Nanobody variants against a Streptomyces helix-turn-helix regulator

The target is a helix-turn-helix transcriptional regulator from Streptomyces.

Target sequence: MPRNPHAAIPAPPGCMWIADAADHLGLSIHTLYKWRQLDTGPASFAIGRKVAYRIDVLDAYLDSLQAPRRIDTAPTRRSRRTRRPAAA

Starting nanobody sequence: QVQLQESGGGLVQPGGSLRLSCAASGFTLDVIYMSWVRQAPGEGREWVSSINGNTGRTYYADSVKGRFTIARDNVKNTLYLLMDSLKSDDTAVYYCARELFFGYFDSWGQGTQVTVSS

A model of the two together, with the target as the first chain:
Amino acid sequence: MPRNPHAAIPAPPGCMWIADAADHLGLSIHTLYKWRQLDTGPASFAIGRKVAYRIDVLDAYLDSLQAPRRIDTAPTRRSRRTRRPAAA
Amino acid sequence: QVQLQESGGGLVQPGGSLRLSCAASGFTLDVIYMSWVRQAPGEGREWVSSINGNTGRTYYADSVKGRFTIARDNVKNTLYLLMDSLKSDDTAVYYCARELFFGYFDSWGQGTQVTVSS
């Protein structure tokens, strides 16, 4: 994305752009782009050419790294072997 | 305030079809993952299907693949589950849920009953 002072358009309320999301998670921006390709990690979405994350999603993700996974959301066997990302 | 409201359940004979709807408010479907999860009597919850609201990519449990179709209408902000070739094993309460990342559901609807019997 080209740099200019007017390209620093703020993310929508409650969101941050992918570079800021990477800093928020303590990860590289390349990791977040890879997660997006694999449909893994926190949900993300595009606004034009820019990628955004909801802050509440990022915070929930960080909280989940310290808590047990929710058992009622996981299939018992193979149903999560489709194109969805594996459990983190 | 996030709200999810399912509808379209009912009684249907084996081999029949139903379309479930989930009206969403307080957020837009195109920025999040959405899922259908079902619970049969006396059973735990079983994931059925998911859609990436941003890309439209879809996922299905093996038990429903080829018979069920997940879809969304971003104008109506509504999630659908089109169920064909219904079997008695599909009898359950069907919930729509907002999924923030794999396995994490932060909001649930109240559910709609689907009963498949002759």

All structures and effects on binding described here are computed predictions, not measurements.

The Y104I variant (numbering runs sequentially along each chain) is predicted to lose a great deal of affinity against the starting nanobody, our initial template. Y104 in CDR3 rests on the target's helical A60, and with isoleucine the binder cannot be placed reliably. A short, branched side chain probably cannot cover the helix as the ring does.

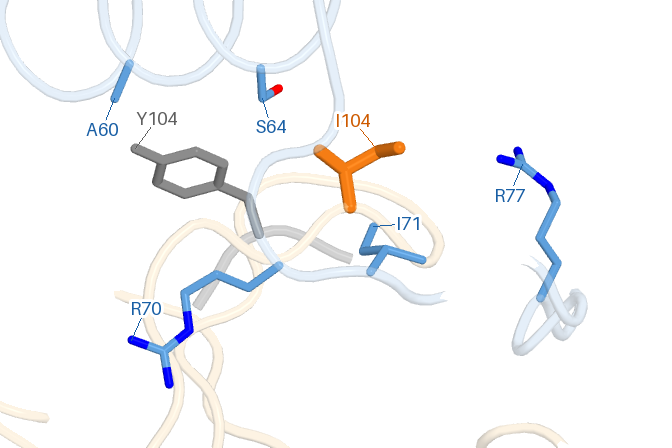
Y104I, with the old side chain gray, the new one orange, and target residues including A60 and S64 blue. In every panel, a dashed line is a polar contact in that particular model; the discussion ignores those that don't recur across predictions.

The complex bearing R98S is likely far looser than the template's. R98 in CDR3 sits near the target's R54, so serine might seem to relieve a repulsion, yet it leaves no dependable pose. The contacts do not explain this, though the arginine may help shape the loop.

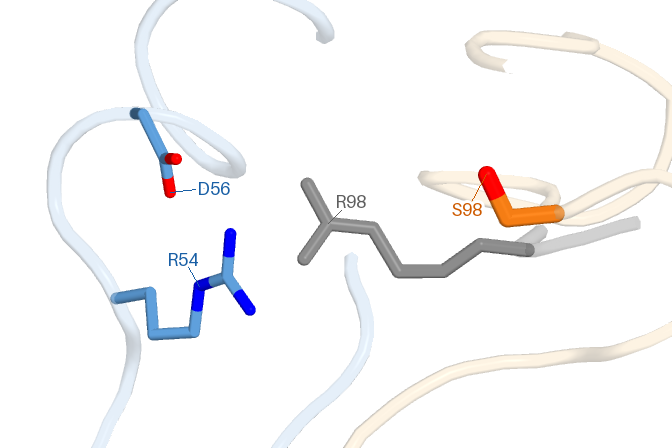
R98S beside target residues R54 and D56.

The binder with F105Y should bind about as avidly as the template, which stays unchanged. F105 in CDR3 leans on the target's T73, whereas tyrosine finds no lasting partner in a shifted pose. That particular contact seems to be worth little.

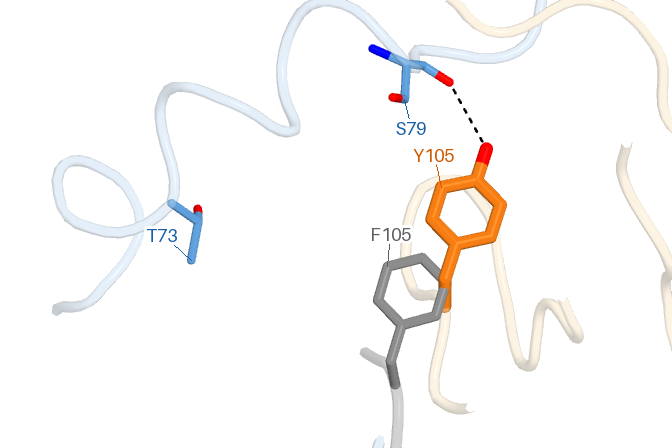
F105Y with target residues T73 and S79.

Consider F101L: predicted affinity falls below the template's. F101 in CDR3 lies across A60, Y61 and S64 of a target helix, and with leucine the docking becomes uncertain. Leucine is also hydrophobic, so the ring's breadth and flatness probably matter here.

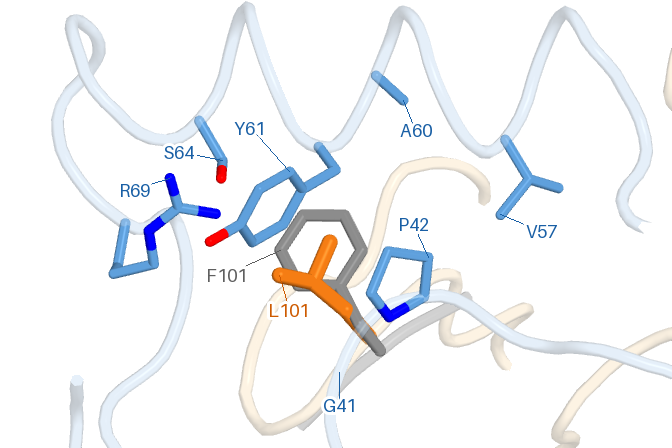
F101L among target residues including A60, Y61 and S64.

The F102P variant is expected to gain affinity, and it becomes the template. The CDR3 phenylalanine only grazes the target's R69, R84, P85 and A86, while proline settles against the target loop at T40 and G41. As the pose shifts, binder F101 also reaches G41, although binder N54 loses its hydrogen bond to target R36. Proline restricts the backbone and may hold CDR3 in a shape that fits this loop.

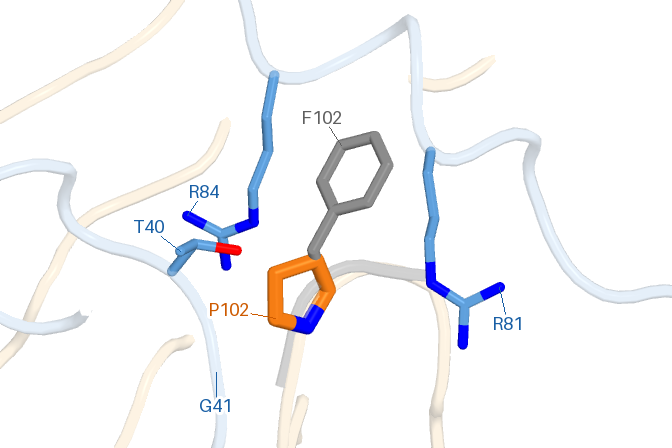
F102P, with the old binder laid onto the new pose, near target residues T40, G41, R81 and R84.

With V31F, the complex is likely much looser than the new template's. Both side chains at this CDR1 position touch the target's F45, but the binder moves, bringing its framework W47 against target P75. The larger ring may be accommodated only by displacing the nanobody from a better seat.

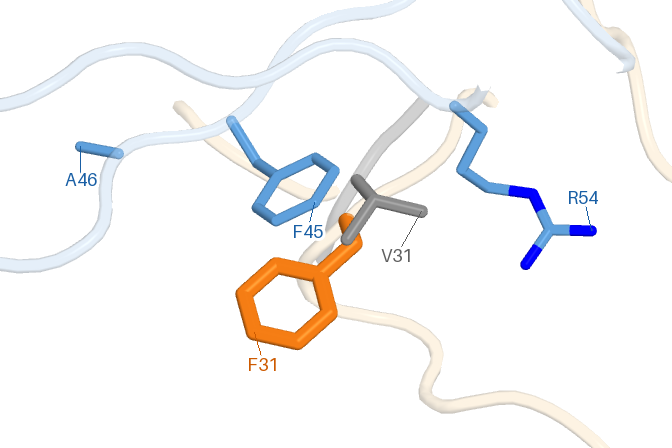
V31F with target residues F45, A46 and R54.

The binder with D30G should hold the target about as avidly as the template does, and the edit is not kept. D30 in CDR1 merely brushes target F45, and glycine makes no persistent contact. The pose moves, but there is apparently little here to lose.

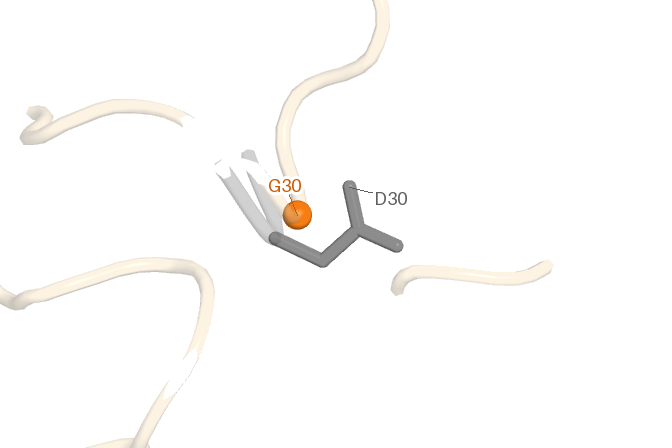
D30G, with no target residue close enough to be drawn.

Take Y33M: computed affinity drops sharply relative to the template. Y33 in CDR1 hydrogen-bonds to target D39 and packs against target A43. Methionine does neither, meeting target R77 in an altered pose. The tyrosine probably suits this spot because it offers a hydroxyl for the carboxylate and a rigid ring for the alanine.

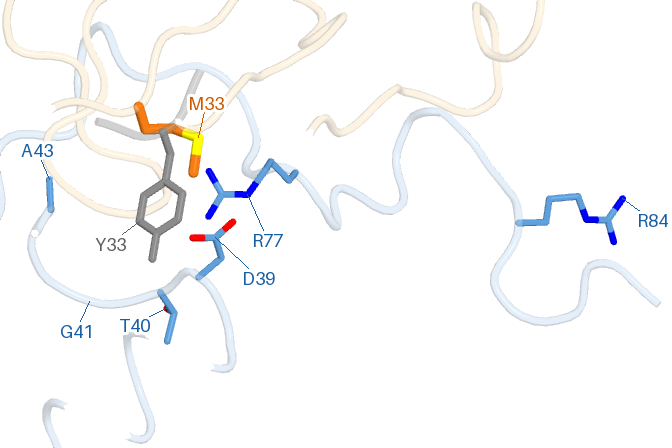
Y33M among target residues including D39, A43 and R77.

The L29I variant is predicted to gain affinity and becomes the template, carrying F102P with it. Neither side chain at this CDR1 position holds a contact with the target, but the pose adjusts and binder Y59 comes to rest on target R81. The benefit is presumably indirect, perhaps through the way CDR1 packs against the nanobody's core.

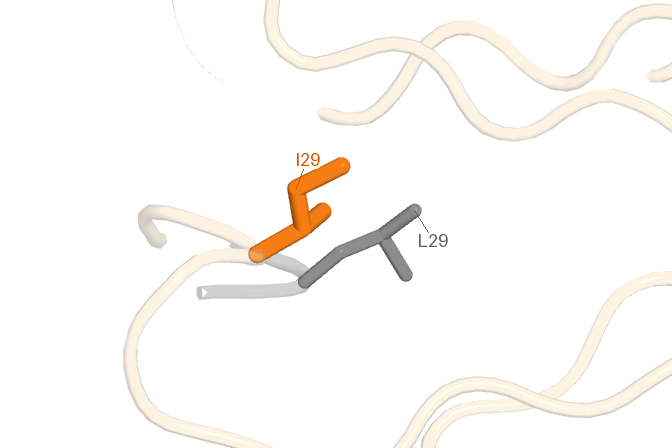
L29I, with no target residue near enough to appear.

The complex bearing E99S is likely looser than the template's. E99 in CDR3 forms a salt bridge with target R81, and serine offers no replacement. The binder shifts, regaining the bond from its N54 to target R36, but its I32, R57 and Y59 lose their packing on target A43, D39 and R81, respectively. The negative charge seems to help secure the target's arginine-rich tail.

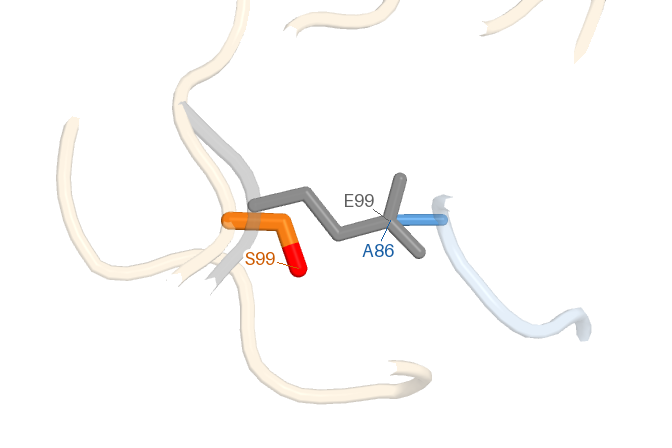
E99S, with the old binder laid onto the new pose, near target residue A86.

The binder with I32D should bind far less avidly than the template. I32 in CDR1 sits against target A43, while aspartate pairs with target R54 in a changed pose. That salt bridge apparently cannot repay the lost nonpolar contact and the cost of stripping water from a charge.

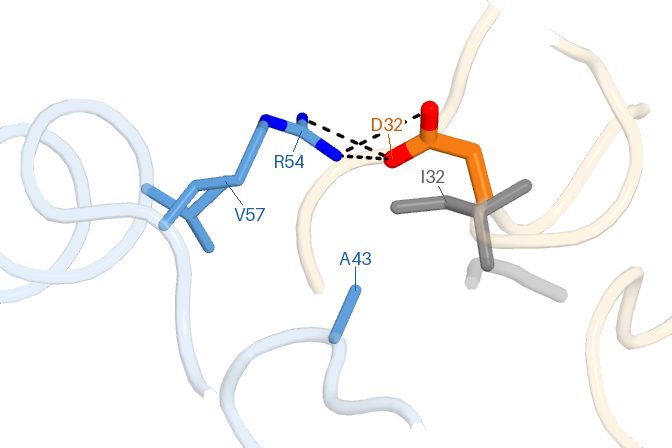
I32D with target residues A43, R54 and V57.

Consider N52Y: modelled affinity is lower than the template's. N52 in CDR2 hydrogen-bonds to target D39, whereas tyrosine only presses against it. In the shifted pose, binder N54 and T55 gain hydrogen bonds to target R36 and D39, respectively, but binder Y33 lets go of D39 and N54 leaves target F45. The bulky ring seems to disturb a well-arranged set of donors around the aspartate.

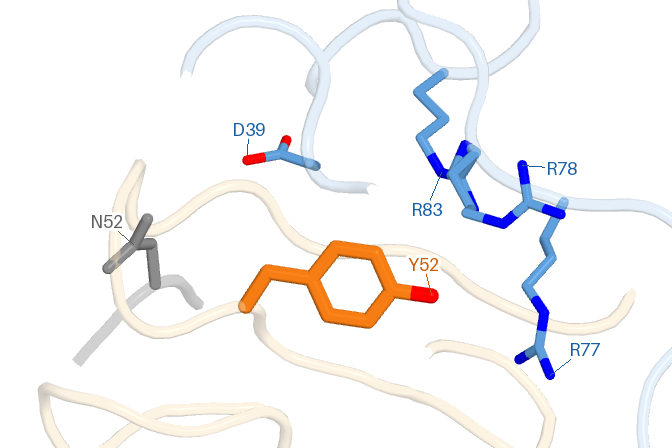
N52Y with target residues D39, R77, R78 and R83.

The L100V variant is expected to lose much of the template's affinity. At this CDR3 position, both residues make a backbone-to-backbone hydrogen bond with target A43 and touch target V57. Elsewhere, binder F101 loses target A60, while new contacts appear, including a salt bridge from binder R98 to target D56. These changes hardly explain so large a loss, though valine may be too short to fill the space beside the helix.

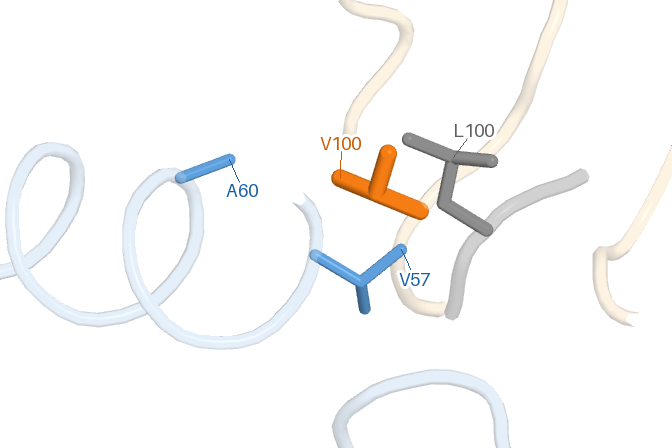
L100V beside target residues V57 and A60.

With N52K, the complex is likely far looser than the template's. Lysine might look like a natural partner for target D39, but replacing the asparagine and its hydrogen bond leaves no trustworthy pose. Together with N52Y, this suggests that a compact donor matters more here than an opposite charge.

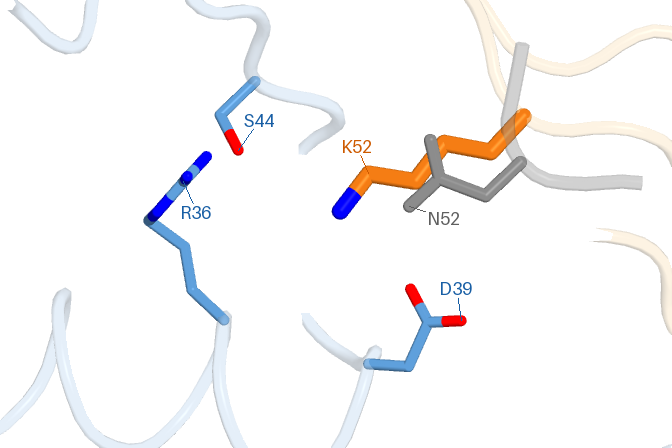
N52K with target residues R36, D39 and S44.

The binder with L100F should bind more avidly than the template, and it takes over that role. Phenylalanine keeps the backbone bond to target A43 and extends the packing from target V57 to D56 and A60. Binder Y104 also gains target R69, while binder Y59 loses target R81. The order of valine, leucine and phenylalanine suggests that this helical face rewards broader hydrophobic cover.

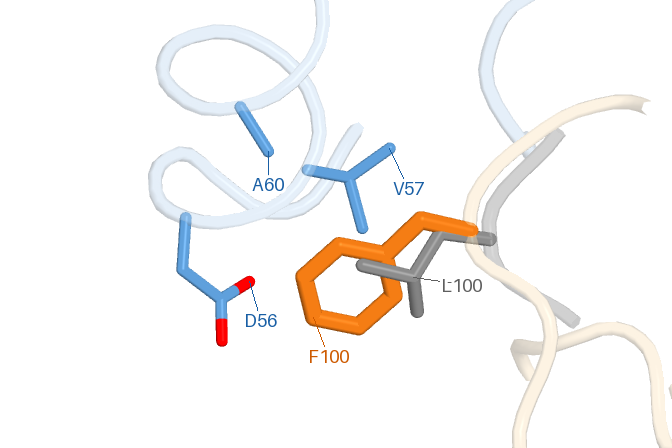
L100F beside target residues D56, V57 and A60.

Take S50Q: predicted affinity is essentially neither raised nor lowered, so the template stands. S50 in CDR2 only skims target R84, while glutamine hydrogen-bonds to target R77 and binder F101 picks up target P42. A bond between flexible side chains may gain little over their bonds to water.

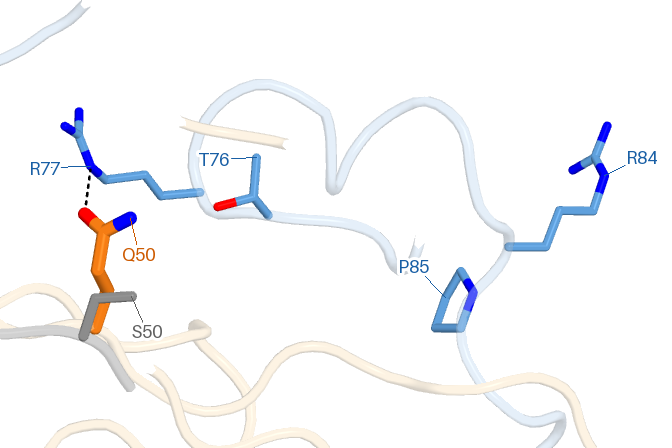
S50Q with target residues T76, R77, R84 and P85.

The best design overall carries L29I, F102P and L100F. Its interface is modelled with confidence, and it is predicted to bind far better than the starting nanobody.

Final sequence: QVQLQESGGGLVQPGGSLRLSCAASGFTIDVIYMSWVRQAPGEGREWVSSINGNTGRTYYADSVKGRFTIARDNVKNTLYLLMDSLKSDDTAVYYCAREFFPGYFDSWGQGTQVTVSS

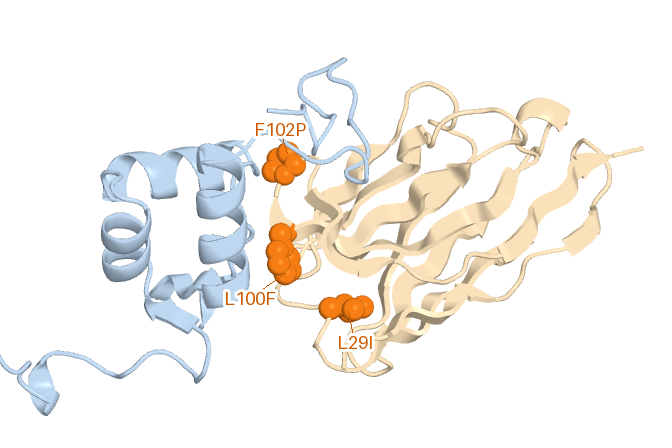
The whole final complex, with the target pale blue, the binder pale orange and the side chains that differ from the start as orange spheres.

Against this target, the predictions favor an aromatic CDR3. Binder F100, F101 and Y104 cover the target's helical surface from D56 to S64, and a smaller aliphatic side chain fares worse at each position. Beside them, proline at 102 fits the target's T40 and G41, and the backbone of binder residue 100 bonds to target A43. The favored polar contacts are hydrogen bonds from binder Y33, N52 and Y59 to target D39, and a salt bridge from binder E99 to the target's basic tail, at R84 in the final model.

In CDR1, the predictions prefer modest, branched hydrophobic residues: V31 on target F45, I32 on target A43, and I29 away from direct contact. Binder positions 30, 50 and 105 tolerate the edits tried. The models argue against extra bulk at 31 or 52, aspartate at 32, methionine at 33, and serine in place of R98 or E99, even where a new contact or a better match of charges makes the edit look attractive.